Nanobody substitutions against a Bacteroidales 3-hydroxyacyl-ACP dehydratase

The nanobody covers a patch of this Bacteroidales 3-hydroxyacyl-ACP dehydratase where beta strands and their loops meet the end of a helix. The surface mixes aromatic and small aliphatic side chains with acidic residues and accessible backbone. All structures and binding effects described here are computed, and none is measured.

Target sequence: MLLNSYFEITNKVATDDGFRYSVKLNPDHEVYKGHFPGMPVCPGVCSTQMIRECIQEATGVKLLISELKQVKFSSLITPNENPNLDIVFSLSDEGDSYKTKCTIESGDTTFLTLKGELKKMQ

Starting nanobody: QVQLQESGGGLVQAGGSLRLSCAASGSISRNDVLGWYRQAPGKQRELVAVIVLRLLQYADSVKGRFTISRDNAKNTVYLQMDSLRPEDTAVYYCNAKKRLKSPDGYWGQGTQVTVSS

Computed backbone of the complex, before any changes:
């Protein structure tokens, strides 16, 4: 679990199309010792897990990523330069899963765009 | 088709409490965006509180004093209003949107809340 170790949620709002979760990265997280010494860069798998954990917080449902239809990494996320991010997502409840469209952004910069599906685990 | 009916308004002294209820005649889902709005005389309707899934959102003027909640089994949304002030005087409306993208939704007819000093 990355929440409250890798990142923290600092704000949550409903939007017209979904949700906006503001998060703050921890640039001292141990993952950056290996990724990369002297220059922390958010690993892509941590970004997708952070998205999953924010959606779990919003829904109160344990979720697993069951499908990634599209993942576009537009820019590297460097936690020292961009510690404050917005995770913007929409959800469509399919019964056994949620379909989602999500971006990770800061100001006018988009770092990641994702379309996928998350299976409900109970 | 959803119809909404507010109740629980009335006259209360400053510092008092009221609980508003909004009963829905149709099915409402935990994924629906449910909210309370208010309109004071001569002012625009303003958002008071919203609930969607686990997210609760409040206007700054009511944070810490008002609590929105829902009972899905009863098809009802509530607004608990504590520490009421004269500036809370308004007609309170509940609203339900069937989808997060809907620009409109269903509105109740409103219930008057009057807070006297």
């Amino acid at each position: 679990m990355l929440l409250n170790s890798y990142f923290e949620i600092t704000n949550k709002v409903a939007t017209d199309d979904g949700f906006r979760y503001s998060v703050k990265l921890n640039p001292d997280h141990e993952v950056y010792k290996g990724h990369f010494p002297g220059m922390p860069v958010c690993p892509g798998v941590c970004s997708t897990q952070m998205i999953r954990e924010c959606i779990q917080e919003a829904t109160g449902v344990k979720l697993l990523i069951s499908e990634l239809k599209q993942v576009k990494f537009s820019s590297l996320i460097t936690p020292n330069e961009n510690p404050n991010l917005d995770i913007v997502f929409s959800l469509s409840d399919e019964g056994d899963s949620y379909k989602t469209k999500c971006t990770i952004e800061s100001g006018d910069t988009t770092f990641l765009t994702l379309k996928g599906e998350l299976k409900k685990m109970q | 088709q959803v119809q909404l009916q507010e109740s629980g308004g009335g006259l209360v002294q400053a510092g008092g409490s009221l609980r508003l209820s909004c009963a829905a005649s149709g099915s409402i889902s935990r994924n629906d965006v449910l909210g309370w709005y208010r309109q004071a005389p001569g002012k625009q309707r303003e958002l008071v509180a919203v609930i969607v899934l686990r997210l609760l959102q409040y206007a700054d003027s009511v944070k810490g004093r008002f609590t929105i909640s829902r009972d899905n089994a009863k098809n009802t949304v509530y607004l608990q209003m504590d520490s009421l002030r004269p500036e809370d005087t308004a007609v309170y409306y509940c609203n339900a949107k069937k989808r997060l993208k809907s620009p409109d939704g269903y509105w109740g007819q409103g219930t008057q809340v009057t807070v006297s000093s």

Numbering runs sequentially along each chain rather than by an antibody scheme. Each variant is made from the best design so far, called the parent sequence, and compared with it.

The first substitution is Arg54 to His, in CDR2. The arginine lies against target Ala58, Thr59 and Gly60 at the helix end and hydrogen bonds to the backbone of Glu57 and Ala58. The variant's predicted grip is far looser than before. No reliable binding arrangement emerges; histidine may be too short to replace arginine here.

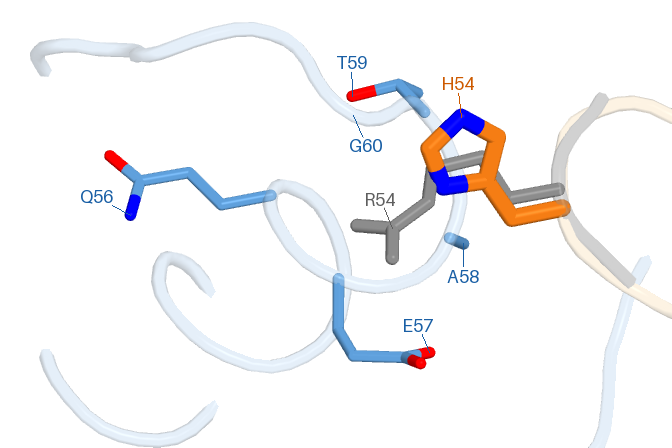
Arg54 to His near target Gln56 through Gly60, with the old side chain gray, the new one orange and target residues blue. Only one of the repeated predictions is pictured each time, with dashes for its possible hydrogen bonds; only those that persist from model to model count as bonds in the text.

Arg54 to Gly removes the side chain from the same helix contact. The predicted affinity trails that of the parent sequence by a wide margin. The complex is again uncertain, and lost packing and a more flexible CDR2 are both plausible causes.

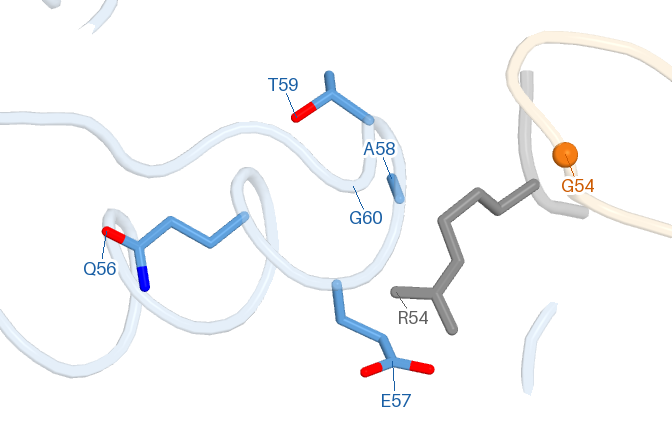
Arg54 to Gly, overlaid on the parent complex, near target Gln56 through Gly60.

The next variant combines Asn31 to Phe in CDR1, Gln57 to Asn in CDR2 and Leu100 to Pro in CDR3. Asn31 hydrogen bonds to target Asp93, Gln57 meets target Val13 and the Ala14 backbone, and Leu100 grazes target Thr15 and Asp16. In silico, the combination should lower affinity sharply. It yields no dependable structure, and the loss cannot be assigned to one substitution.

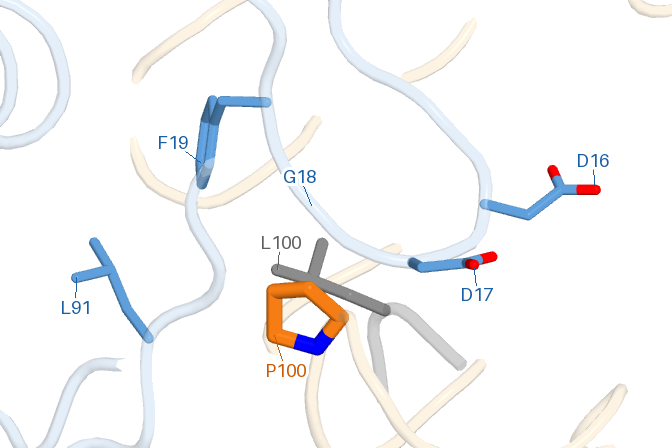
Leu100 to Pro beside target Asp16 through Phe19 and Leu91.

Leu55 to Asn changes a CDR2 residue that rests on target Lys12, Val13, Ala14 and Phe19. The substitution likely disfavors complex formation, and strongly. The nanobody cannot be placed with confidence, perhaps because a polar amide is costly to bury against this largely nonpolar strand surface.

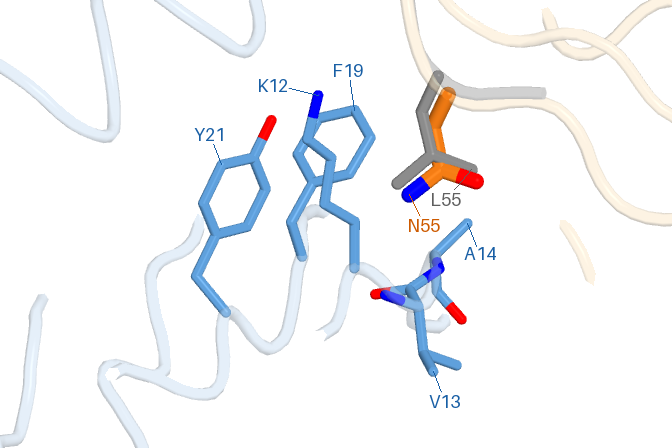
Leu55 to Asn among target Lys12, Val13, Ala14, Phe19 and Tyr21.

Arg30 to His and Asn31 to Leu, both in CDR1, come with Leu55 to Arg. Arg30 hydrogen bonds to the target's Thr59 backbone and Asn31 to its Asp93, while Leu55 covers the strand surface. Benchmarked against the parent sequence, the variant ranks far lower for predicted binding. Its contacts are unresolved, so a buried charge and lost hydrogen bonds remain possible explanations.

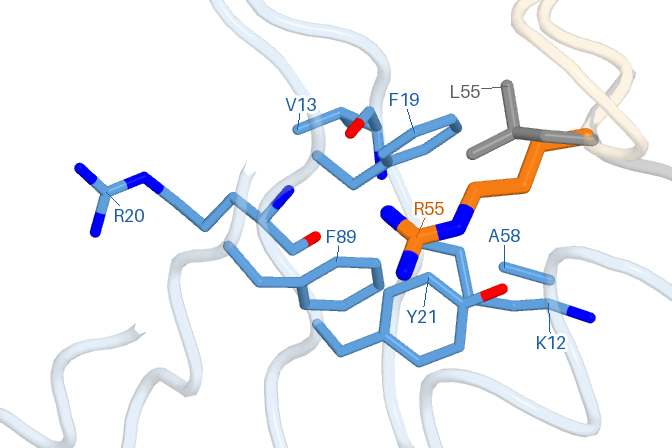
Leu55 to Arg, overlaid on the parent complex, near target Lys12, Val13, Phe19, Tyr21 and Ala58.

Lys101 to Gly alters a CDR3 residue that only brushes target Asp16. The variant's modelled grip is tighter than before. Gly101 forms a main-chain hydrogen bond with the backbone of Asp16, and neighboring Leu100 settles against target Thr15. Glycine's conformational freedom probably lets the two loops approach more closely. The substitution is carried forward.

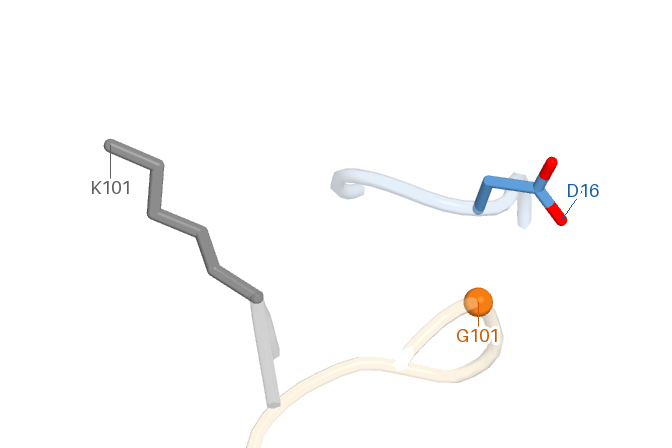
Lys101 to Gly beside target Asp16, with the old binder overlaid on the new complex.

Asn31 to Tyr replaces a residue that now hydrogen bonds to target Asp93 and Tyr98. The computed affinity exceeds that of the parent sequence. Tyr31 itself makes no lasting contact. Binder Val52, Arg99 and Leu100 gain packing on target Ala14, Asp93 and Asp17, respectively, while binder Arg30 and Arg54 lose hydrogen bonds and Arg99 loses a salt bridge to target Asp17. This exchange does not clearly explain the gain. Tyr31 joins Gly101 in the parent sequence.

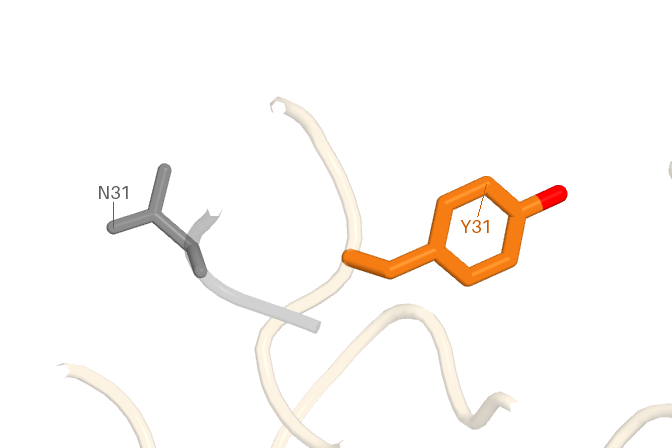
Asn31 to Tyr, with the old binder overlaid on the new complex and no target residue near enough to draw.

Leu55 to Val shortens the side chain lying on target Lys12, Val13, Ala14 and Phe19. In silico, this should lower affinity. Valine trades target Val13 and Ala14 for Tyr21 and Ala58, and binder Arg54 loses its bond to the Glu57 backbone while regaining the one to Ala58. In this sequence, reduced coverage of the strand may be the cost.

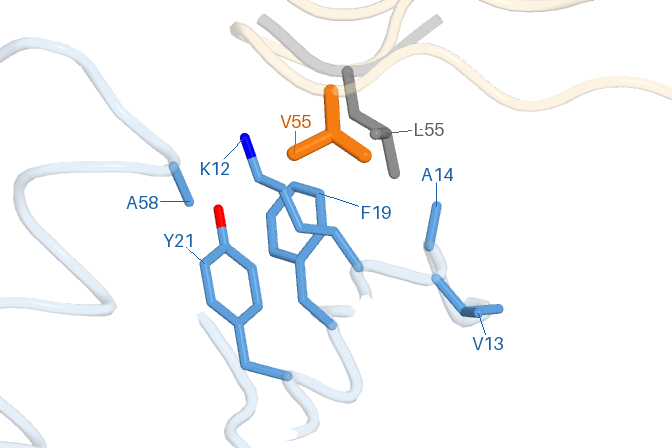
Leu55 to Val among target Lys12, Val13, Ala14, Phe19, Tyr21 and Ala58.

Gln57 to Asn, now alone, shortens the residue that hydrogen bonds to the target's Ala14 backbone. It likely disfavors complex formation to a large degree. The bond survives, but the nanobody shifts: despite some new packing, binder Leu53 leaves target Phe19 and binder Leu55 leaves Val13. Keeping the shorter amide bonded may pull CDR2 out of position.

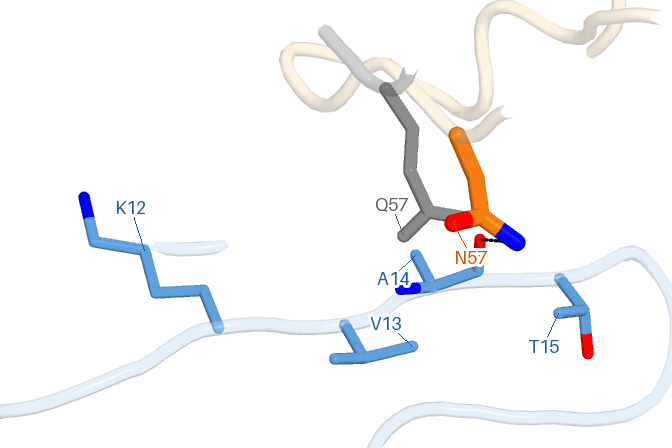
Gln57 to Asn alongside target Lys12 through Thr15.

Val52 to Ile enlarges a CDR2 residue seated on target Ala14 and Phe19. Against the parent sequence, the variant ranks far lower for predicted binding. Ile52 keeps only Phe19, and binder Leu53 loses target Thr59, suggesting that the extra bulk disturbs the seating of the loop.

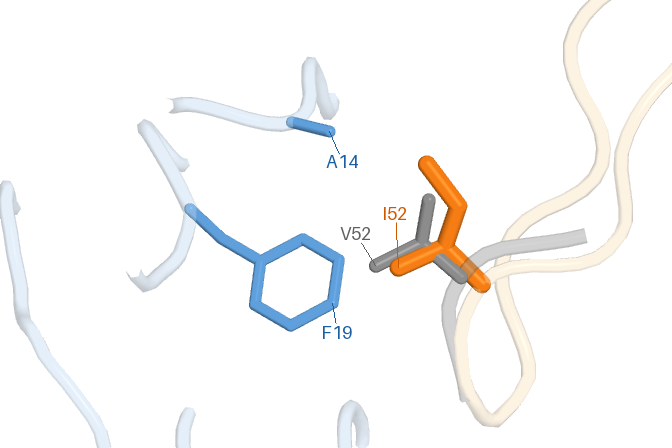
Val52 to Ile beside target Ala14 and Phe19.

Arg54 to Tyr, Leu55 to Glu and Leu100 to Tyr come together. At this stage Arg54 forms a salt bridge with target Glu57, Leu55 covers the strand surface, and Leu100 touches target Asp17 and Leu91. The expected grip is far looser than before. No trustworthy complex results. Glutamate on the nonpolar patch is a reasonable suspect, though its effect is not isolated.

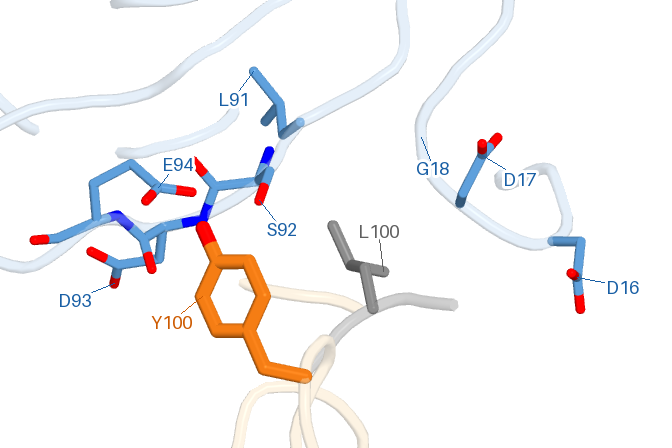
Leu100 to Tyr, overlaid on the parent complex, near target Asp16 through Gly18 and Leu91 through Glu94.

Leu100 to Ile moves the branch point of the side chain touching target Asp17 and Leu91. The predicted affinity roughly equals that of the parent sequence. Isoleucine keeps Asp17 and exchanges Leu91 for target Phe19, apparently an even hydrophobic trade. The parent sequence retains leucine.

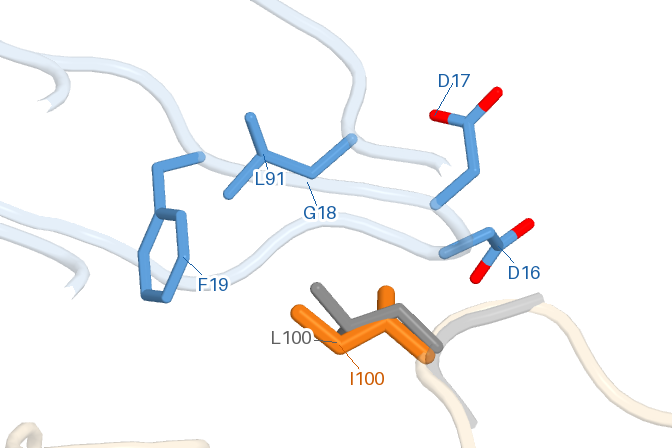
Leu100 to Ile near target Asp16 through Phe19 and Leu91.

Val52 to Ile is next paired with Leu55 to Phe and, in CDR3, Arg99 to Met. Val52 and Leu55 share target Ala14 and Phe19, and Arg99 leans on target Asp93. In silico, the set should greatly lower affinity. The nanobody moves to another surface, including target Phe36, Val41, Phe73 and Leu76, possibly because the enlarged CDR2 no longer fits its original site.

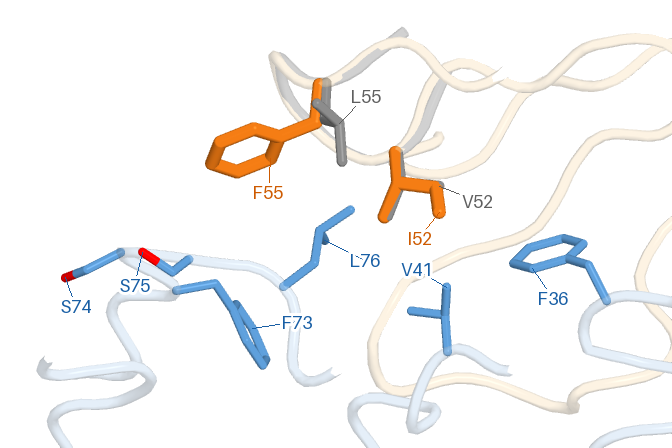
Leu55 to Phe and Val52 to Ile near target Phe36, Val41 and Phe73 through Leu76, with the old binder overlaid on the new complex.

Leu53 to Val shortens a CDR2 residue spanning target Phe19 and Thr59. The substitution likely disfavors complex formation. Valine holds Phe19 but loses Thr59, so leucine's length seems necessary to bridge the strand and the helix end.

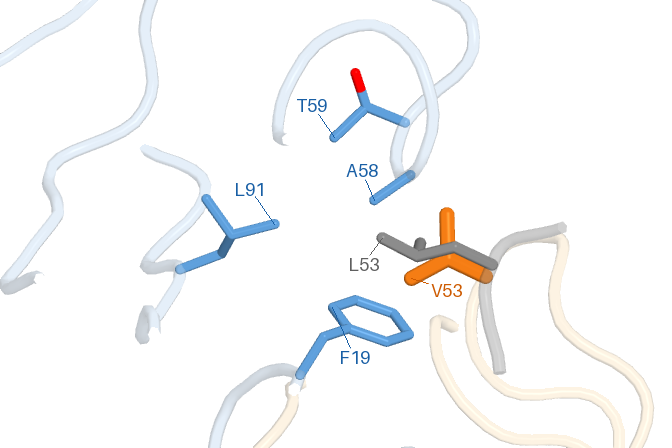
Leu53 to Val among target Phe19, Ala58, Thr59 and Leu91.

Another variant carries Arg54 to Val, Leu55 to Glu and Leu100 to His. The old residues contact, in turn, the target's helix end, its strand surface, and its Asp17 and Leu91. Compared with the parent sequence, it ranks far lower for computed binding. Its placement is uncertain. The result fits the earlier sensitivity of binder positions 54 and 55 without separating the three changes.

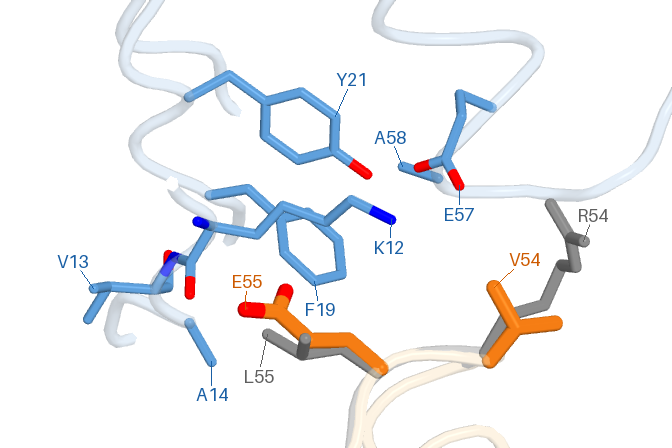
Leu55 to Glu and Arg54 to Val, overlaid on the parent complex, near target Lys12, Phe19, Tyr21, Glu57 and Ala58.

Val52 to Leu puts a longer, differently branched side chain where valine meets target Ala14 and Phe19. The modelled grip is far looser than before. Both contacts persist, but binder Gly101 loses its backbone bond to target Asp16 as Leu100 gains one to target Asp93. As with isoleucine, added volume here appears to unsettle contacts elsewhere.

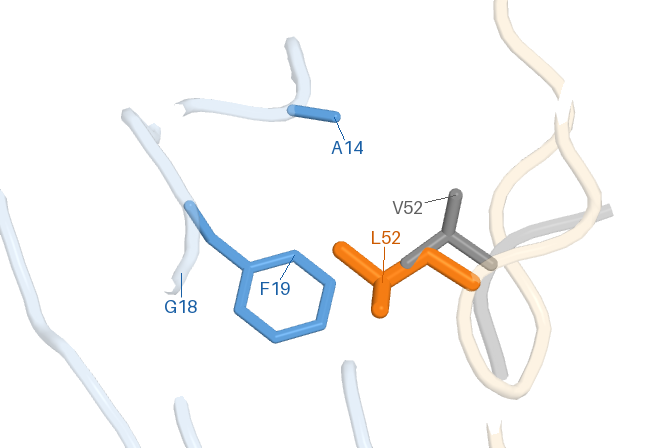
Val52 to Leu beside target Ala14, Gly18 and Phe19.

Tyr31 to His, Leu55 to Val and Gln57 to Thr are made together. Tyr31 has no stable partner, Leu55 lies on the strand surface, and Gln57 bonds to the target's Ala14 backbone. The predicted affinity far exceeds that of the parent sequence, and all three are carried forward.

His31 lies against target Asp93 and Tyr98 and hydrogen bonds to the latter. Val55 touches target Lys12, Val13, Phe19, Tyr21 and Ala58, while Thr57 keeps the Ala14 bond and adds packing on Val13. Binder Arg99 regains its salt bridge to target Asp17, and Arg54 its backbone bond to Ala58. Since Val55 alone is unfavorable, the gain seems to depend on one or both companions. Compact valine and threonine may fit the strand as a pair, but no variant separates that effect from histidine's.

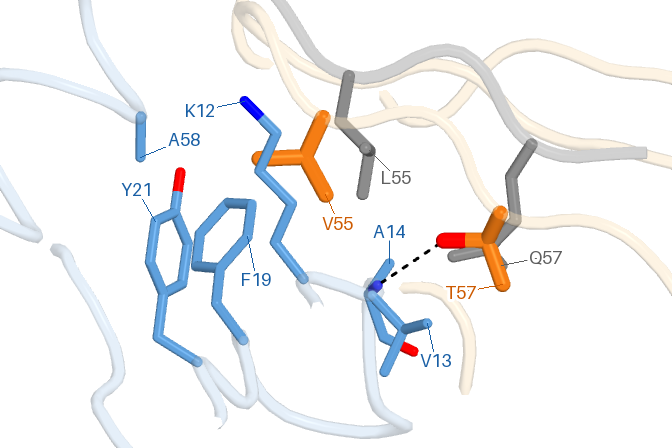
Leu55 to Val and Gln57 to Thr near target Lys12, Val13, Ala14, Phe19, Tyr21 and Ala58.

Arg99 to Asn, Leu100 to Phe and Gly101 to Leu rewrite part of CDR3. Arg99 pairs with target Asp17, Leu100 lies along target Ala14 through Asp16, and Gly101 bonds to the Asp16 backbone. In silico, these substitutions should lower affinity steeply. Phe100 covers target Asp16 through Phe19, but its two neighbors make no persistent contact. The aromatic packing probably cannot repay the lost salt bridge and hydrogen bond.

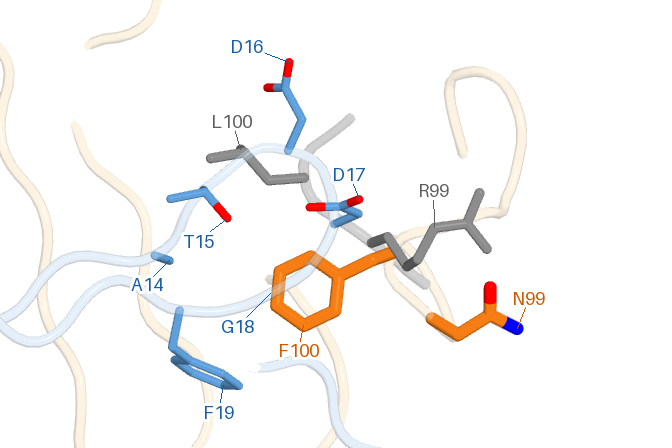
Leu100 to Phe and Arg99 to Asn near target Ala14 through Phe19, with the old binder overlaid on the new complex.

Leu53 to Val is combined with Val55 to Tyr and Arg99 to Lys. Leu53 spans target Phe19 and Thr59, Val55 sits between the target's strands and helix, and Arg99 pairs with target Asp17. The combination likely disfavors complex formation heavily. No clear binding mode is found. Val53 is already unfavorable alone, and tyrosine may overfill the space that valine occupies.

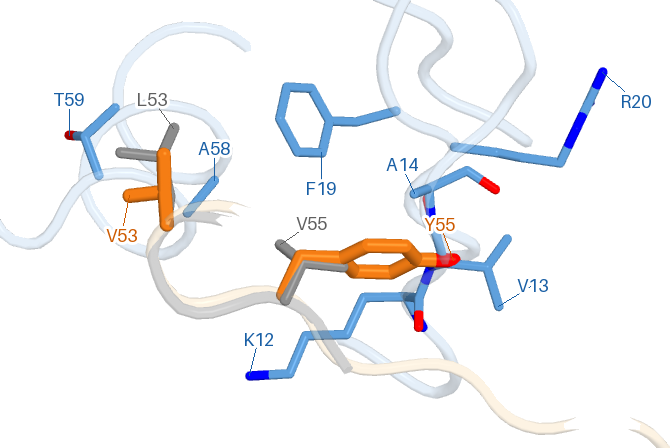
Val55 to Tyr and Leu53 to Val, overlaid on the parent complex, near target Lys12 through Ala14, Phe19, Ala58 and Thr59.

The best design overall carries Asn31 to His, Leu55 to Val, Gln57 to Thr and Lys101 to Gly. Its predicted binding is far better than that of the starting nanobody, and its interface is modelled with confidence.

Final nanobody: QVQLQESGGGLVQAGGSLRLSCAASGSISRHDVLGWYRQAPGKQRELVAVIVLRVLTYADSVKGRFTISRDNAKNTVYLQMDSLRPEDTAVYYCNAKKRLGSPDGYWGQGTQVTVSS

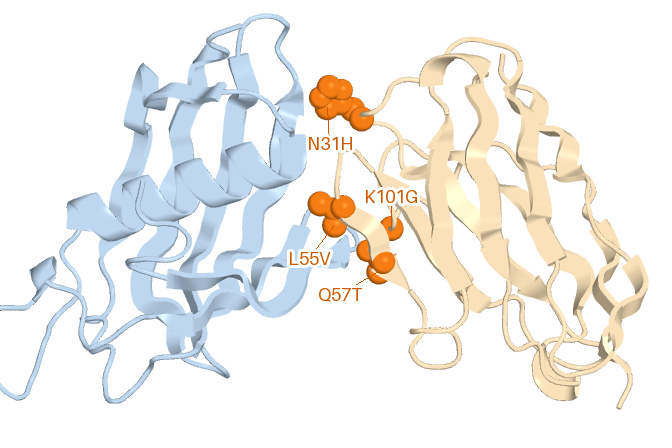
The whole final complex, with the target pale blue, the binder pale orange and side chains that differ from the start as orange spheres.

The predictions favor an interface carried by CDR2, with closely sized aliphatic residues around target Phe19: valine at binder position 52, leucine at 53, and leucine or valine at 55. Valine at 55 comes out ahead only alongside Thr57, which bonds to the target's Ala14 backbone, and His31, which meets its Asp93 and Tyr98. These three are best kept together. Binder Arg54 is preferred at the helix end. In CDR3, the favored arrangement has Gly101 against the target's Asp16 backbone, Arg99 paired with its Asp17, and an aliphatic residue at 100, where isoleucine matches leucine in the one background tried.

The predictions argue against enlarging binder position 52, shortening 53, replacing Arg54 or placing asparagine at 57. Every variant with a polar, charged or aromatic residue at 55 also has much weaker predicted binding, although only asparagine is tested alone. Around target Phe19, even a single carbon more or less can change the modelled fit.